The target was the cell envelope biogenesis protein OmpA from Streptomycetaceae. Its binding site combined a hydrophobic C-terminal helix and tail, a second helical segment, and neighbouring strands and loops bearing aromatic and acidic side chains.

Target sequence: MRCAARPQVGGLVVPWISYEHGGRAAFGSLDPIRRAKAFLHRLCQVCGERLEERICLVVRPMDVREGVAPEPGLHPECLAYSKKQCPMLNGGAATYRRTPVSAKHPAGRPCDDPACPCPKITSDDAHHLRAGRPADDFDAWMIAAAHYRLKTDPANPNHLLGIDLNVPVLRVRPIRKNPRPDAEELLATLRALGL

Starting 78-residue minibinder: NNNNDENDDRIDRAAERALRRGNRRGLRLIARYVARLGEDDDVYIRFYRAARRALRSDDPITRTSGRDALAFVYQYKQ

Computed backbone of the complex, before any changes:
Amino acid sequence: MRCAARPQVGGLVVPWISYEHGGRAAFGSLDPIRRAKAFLHRLCQVCGERLEERICLVVRPMDVREGVAPEPGLHPECLAYSKKQCPMLNGGAATYRRTPVSAKHPAGRPCDDPACPCPKITSDDAHHLRAGRPADDFDAWMIAAAHYRLKTDPANPNHLLGIDLNVPVLRVRPIRKNPRPDAEELLATLRALGL
Amino acid sequence: NNNNDENDDRIDRAAERALRRGNRRGLRLIARYVARLGEDDDVYIRFYRAARRALRSDDPITRTSGRDALAFVYQYKQ
Repeated sequence: MRCAARPQVGGLVVPWISYEHGGRAAFGSLDPIRRAKAFLHRLCQVCGERLEERICLVVRPMDVREGVAPEPGLHPECLAYSKKQCPMLNGGAATYRRTPVSAKHPAGRPCDDPACPCPKITSDDAHHLRAGRPADDFDAWMIAAAHYRLKTDPANPNHLLGIDLNVPVLRVRPIRKNPRPDAEELLATLRALGL
Repeated sequence: NNNNDENDDRIDRAAERALRRGNRRGLRLIARYVARLGEDDDVYIRFYRAARRALRSDDPITRTSGRDALAFVYQYKQ
């Protein structure tokens, strides 16, 4: 099993792109170095191993609106594992976390070394915009490896946005067991597109 | 009419704009939504019919949009 050796928090596998410090993993965090490696070397975000001929993307309605998925792809088997284990993906969690992950020190406790070399860990940039909101309704897209392409900001080509969603898609499946249609969320997203 | 009817009207108007403008992202979002409502829902039926009408448009952008919308509905239904 690709994920068997991955660290767990509360019985849930922590994805490889999550921040790790001192042998501890910070669930819900994003390590920008590992994220960059996963994009550049075509690694699965969950297990950290090379992606293969079929790649899964976890896609929110906001990602469709922006034309980009901000996280690296996954192996199909790693997605299947993550669907079982991750409450945000499977509908077990109704809302986004209200507090930032690792607002102080990795694992949430003080370090008594005054010269501690630990980097400051923060939640991703969008945490304050999502805090307390209902969890997104994720879909799994499957694409061929040939269509797995990085997308940069046109105004700043050094800024990697994520994976381009304007590509042929082999298959789309809902990740949540009982997805709920939400007309108000749809209309807000369409308004952002000028529709 | 209630909030559901008004939201349905707004979705219908957004769909017409997306078809005319070739807004593929908008068409995907609407297709996803109506596929979840189901084939028997009036909003699904009106979107499907609007996409079918778009196939007969004199405007090539609108014709392409009609094809895209139908393909997206099929994809999200599977």

Initially, binder helix 1 lay against target L186, L187 and L195, helix 2 extended from target V64 to D137 and D139, and helix 4 met target V169 and V172. All structures and binding outcomes were computed, and none came from experiment. Each mutant was made from, and compared with, the best design so far.

## Mutant 1

R32Y strengthened predicted binding and was carried forward. In helix 2, the arginine had formed salt bridges with target D137 and D139. Tyrosine instead packed against target V64 and W141 and hydrogen-bonded to D139 and W141. A ring tipped with a hydroxyl probably suited this partly hydrophobic, partly polar patch.

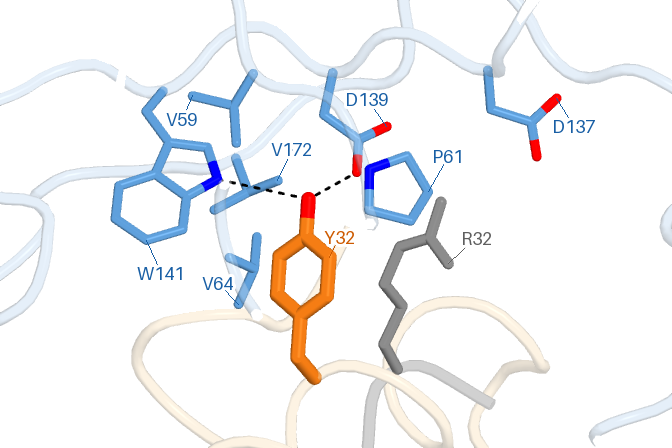
R32Y, with the old side chain in gray, the new one in orange, and target residues including V64, D139 and W141 in blue. Here and below, any dashes link polar atoms that lie close in one sampled model; the description keeps to bonds found in a majority of the models.

## Mutant 2

With R10V+Y32V+Y33R+R36K, predicted affinity was far lower. No reliable complex emerged, so new contacts could not be assigned. Losing the binder's Y32 and Y33 rings, which had covered target W141 and L186 respectively, may have contributed.

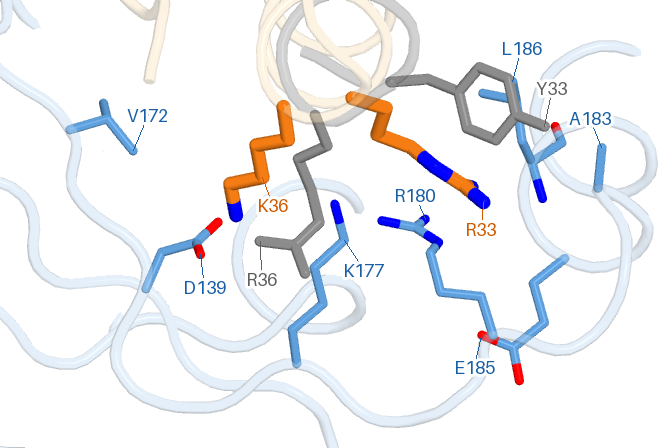
Y33R+R36K, laid onto the earlier design's pose near target D139, K177, A183 and L186.

## Mutant 3

Q75T weakened predicted binding. The helix 4 glutamine had hydrogen-bonded to the backbone of target V169, whereas threonine, presumably too short, only rested against that residue. Binder R25 and R36 also lost hydrogen bonds.

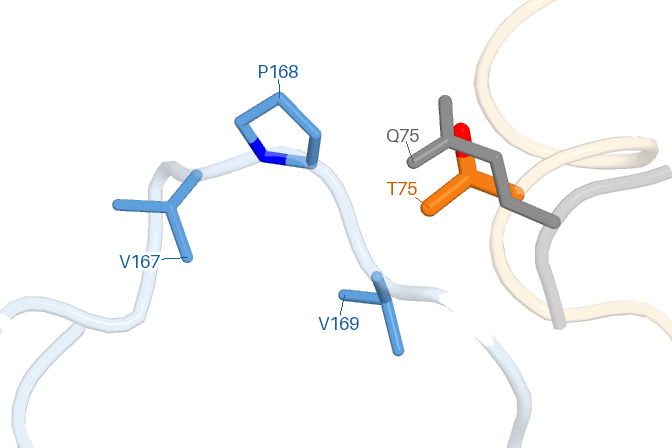
Q75T beside target V167, P168 and V169.

## Mutant 4

Y76L lowered predicted affinity. Leucine kept the helix 4 contact with target W141, but binder Y32 and Q75 lost hydrogen bonds and binder R36 lost its salt bridge to target D139. An aromatic ring here may have supported the surrounding polar contacts.

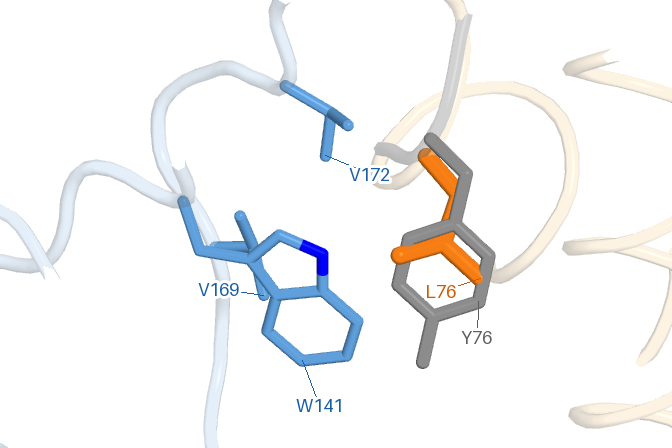
Y76L with target W141, V169 and V172.

## Mutant 5

For N4D+R10A+Q75R+K77A, predicted binding was weaker. Binder A10 still touched target L187, while binder R75 hydrogen-bonded to target N166 in place of V169. Binder positions 4 and 77 made little or no contact in either form. Binder R36 lost its salt bridge to target D137, though no single mutation could be blamed.

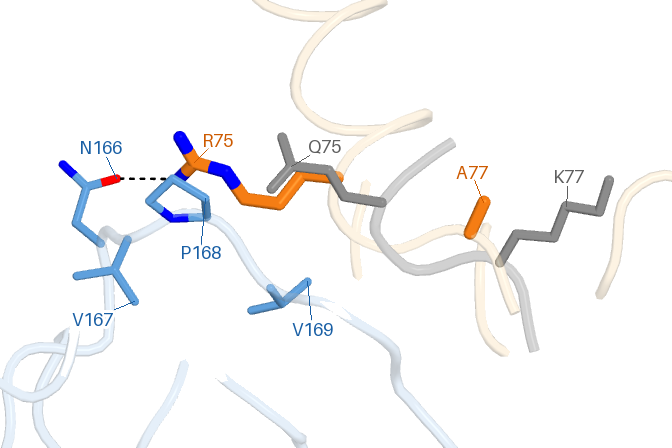
Q75R+K77A near target N166 through V169.

## Mutant 6

N7T+I11S+N23Q+L29T gave much weaker predicted binding, and the binder could not be placed with confidence. Its I11 had lain against target L186 and L187, and its L29 against target V64, R65 and T189. Small polar replacements plausibly left these largely hydrophobic surfaces poorly covered.

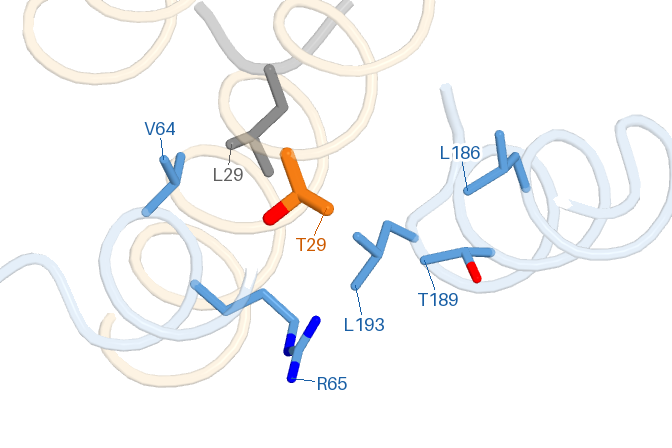
L29T with target V64, R65 and T189.

## Mutant 7

Predicted affinity was much lower for R28H+Y33W+R36M+Q78E. Binder W33 spread over target P181 through A183 and L186, but the other new side chains made no lasting contact. Gone were the bond from binder R28 to the target L165 backbone, the salt bridges of binder R36, and the bond from binder Q78 to target D139.

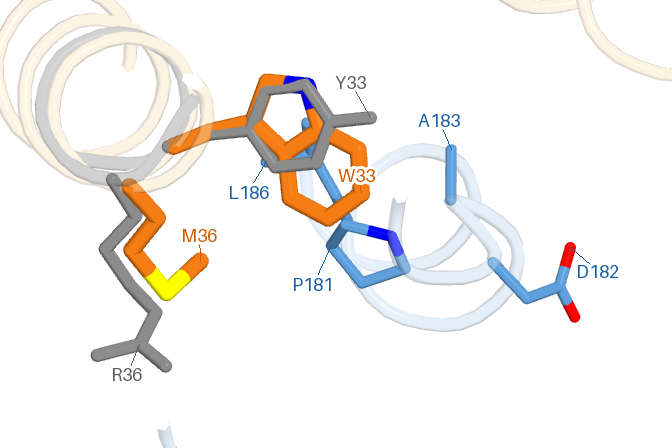
Y33W+R36M near target P181, A183 and L186, with the old binder laid onto the new pose.

## Mutant 8

R28N+R36Q made predicted binding far weaker. Asparagine no longer reached the target L165 backbone, and glutamine only grazed target P181 instead of pairing with D137 and D139. These shorter, neutral side chains apparently could not replace the helix 2 arginines, although their effects were not separated.

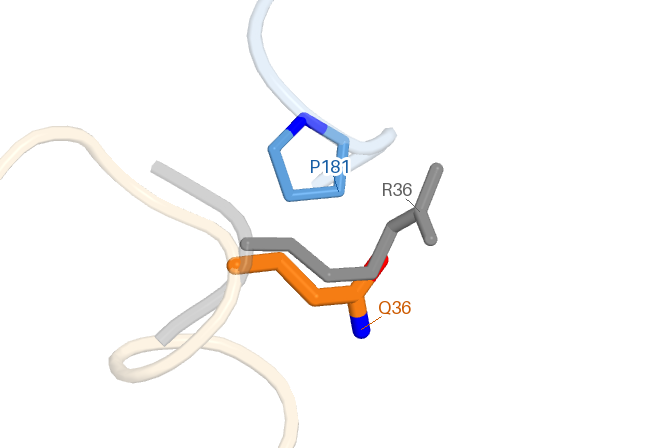
R36Q beside target P181, with the old binder laid onto the new pose.

## Mutant 9

L29W led to lower predicted affinity. Tryptophan kept the leucine's partners and added target P61 and L186, yet binder N7, R25 and R36 lost hydrogen bonds. The bulky ring on helix 2 may have displaced the binder enough to disturb them.

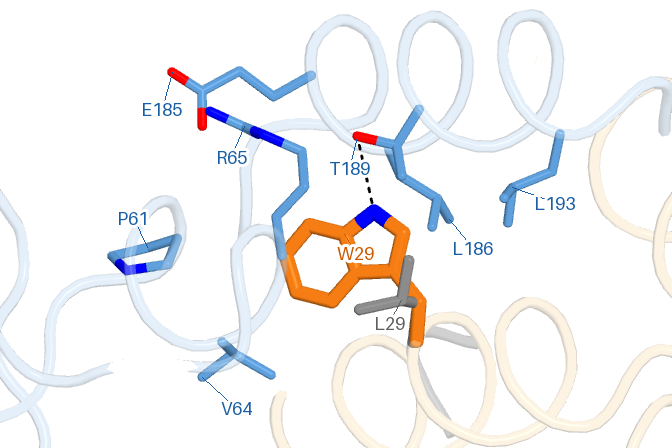
L29W among target P61, V64, R65, L186 and T189.

## Mutant 10

With R28L, predicted binding was weaker. Leucine merely brushed target V64, and its side chain could not donate the hydrogen bond that arginine had made to the target L165 backbone. This suggested that the loop favored a long polar partner.

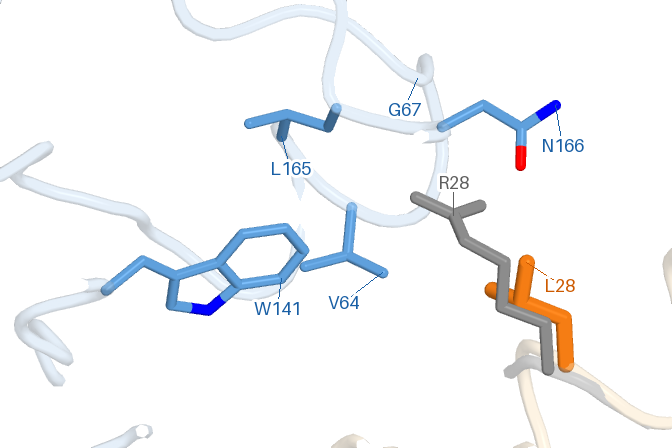
R28L near target V64, L165 and N166.

## Mutant 11

N7M+Q75V lowered predicted affinity. The original amides had hydrogen-bonded to target E184 and the V169 backbone, respectively, and their replacements offered only packing. Binder Y32 also lost its bond to target W141. The share of each mutation remained unresolved.

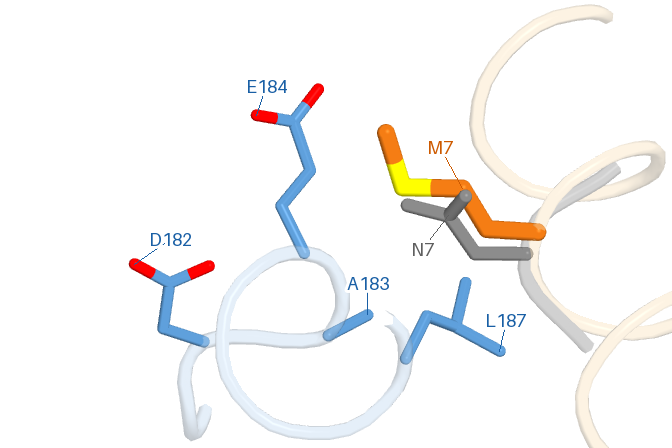
N7M with target A183, E184 and L187.

## Mutant 12

R10W+I11F+K77W+Q78G left predicted binding far weaker, with no dependable binding mode. Large rings on helix 1 may have crowded target L186 and L187, and glycine lacked the side chain with which binder Q78 had met target D139, V172 and P174.

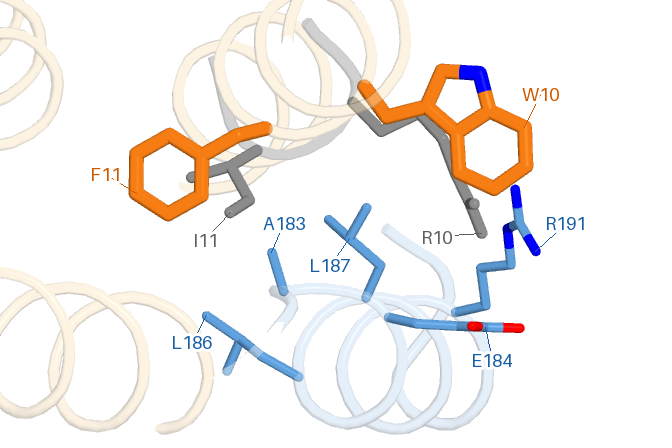
R10W+I11F near target L186, L187 and R191.

## Mutant 13

Predicted affinity was higher for Y33Q+Y76F, and both mutations were kept. Binder Q33 retained contact with target L186 but not A183, and binder F76 stayed against target W141. Binder R28 gained a hydrogen bond to the target V167 backbone, which may have helped, since contacts at the mutated positions did not explain the gain.

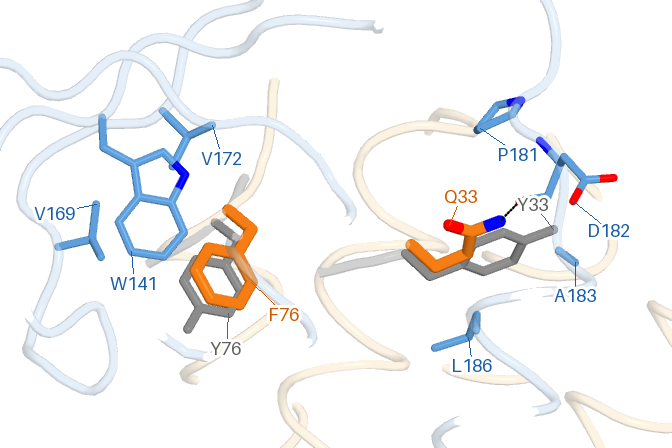
Y33Q+Y76F with target W141, A183 and L186.

## Mutant 14

N23H+Q33Y weakened predicted binding. Histidine, in the loop after helix 1, touched target L193 as well as L195, and the restored tyrosine added target P181 and A183. Binder Q78, however, lost its packing against target V172 and P174. Broader contact at the mutated positions did not account for the outcome.

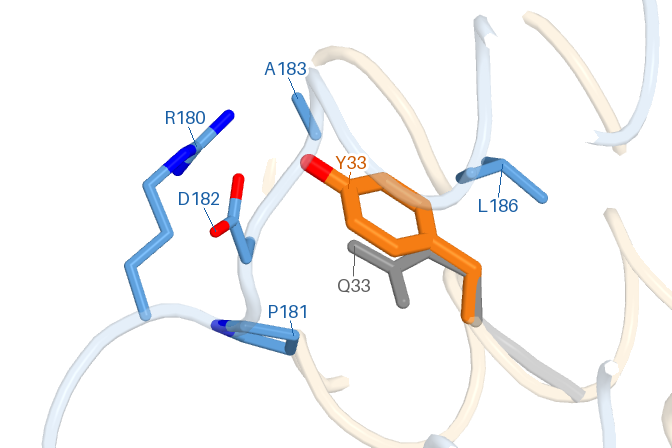
Q33Y beside target P181, A183 and L186.

## Mutant 15

R28Q resulted in far lower predicted affinity. Arginine had hydrogen-bonded to the backbones of target L165 and V167, whereas glutamine scarcely reached the loop. Binder R36 also lost its salt bridge to target D139. Polarity alone seemed insufficient without arginine's length and charged tip.

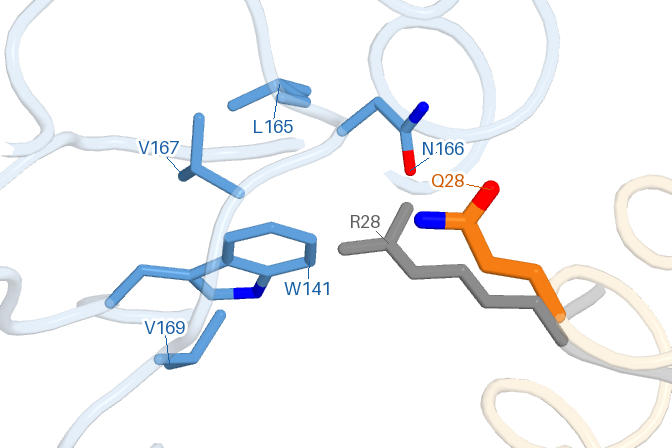
R28Q near target L165, N166 and V167.

## Mutant 16

With N23Y+R28Y+D41Q+Q75L, predicted binding was much weaker. Binder Y23 added contact with target L193, while binder Y28 and L75 exchanged bonds to the target backbone for packing against W141 and V169, respectively. The salt bridge from binder D41 to target R180 also disappeared. Given the earlier single mutants, losing binder R28 probably contributed.

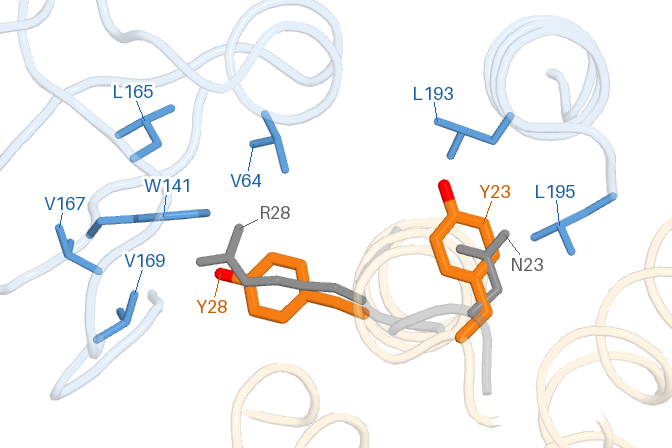
R28Y+N23Y with target W141, L165, V167, L193 and L195.

## Mutant 17

N3Q+N7L+D41A+Q75M gave higher predicted affinity and was retained. Binder L7 covered target A183 and E184 as well as L187, and binder M75 packed against target P168 and V169 in place of the glutamine's hydrogen bond. Binder Q3 only skimmed target E184, and binder A41 gave up the salt bridge to target R180. Added packing may have outweighed the polar losses, but no mutation was tested alone.

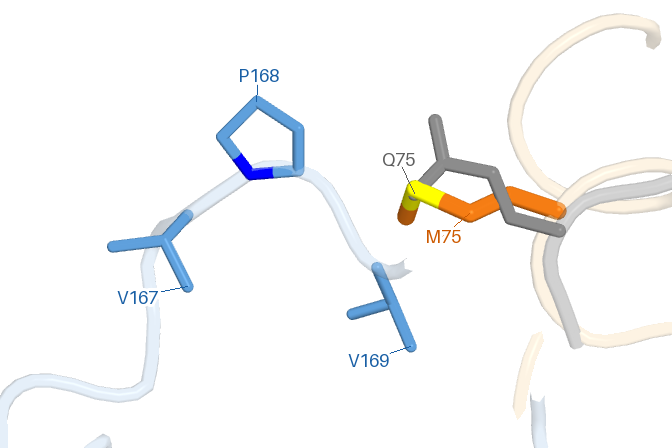
Q75M beside target V167, P168 and V169.

## Final design

The best design overall carried N3Q+N7L+R32Y+Y33Q+D41A+Q75M+Y76F. Its predicted binding was far stronger than that of the starting design, and its interface was modelled with confidence.

Final sequence: NNQNDELDDRIDRAAERALRRGNRRGLRLIAYQVARLGEDADVYIRFYRAARRALRSDDPITRTSGRDALAFVYMFKQ

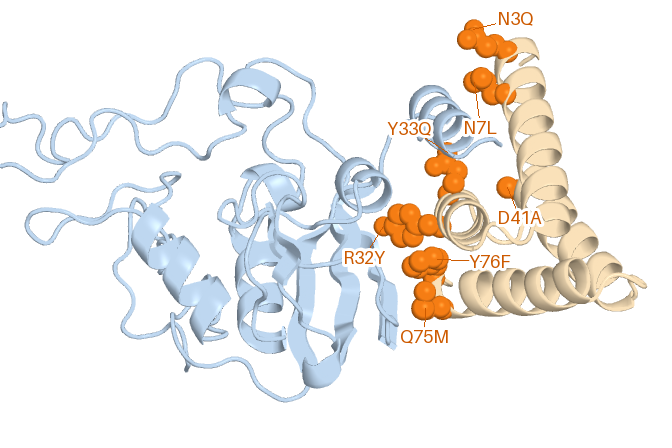
The final complex, with the target in pale blue, the binder in pale orange, and side chains that differ from the start as orange spheres.

The predictions favored a binder whose helix 2 offered arginine at position 28 to the backbone of target L165 and V167, tyrosine at 32 to target V64, D139 and W141, and leucine rather than tryptophan at 29. Single mutants supported each choice, as well as an aromatic ring at binder position 76 against target W141. Binder R36 paired with target D137 and D139, and binder L7, I11, A14, A18 and I30 covered the target's hydrophobic C-terminal region, although these positions were changed only in groups or not at all.

Glutamine at binder position 33 and methionine at 75 were favored only in combinations. Threonine at 75 was disfavored, as were mutants containing valine, leucine or arginine there, so a long, flexible nonpolar chain may best replace the original glutamine. The predictions argued against replacing the binder's R28 or R36, removing its rings beside target W141, or adding bulk at the expense of surrounding hydrogen bonds.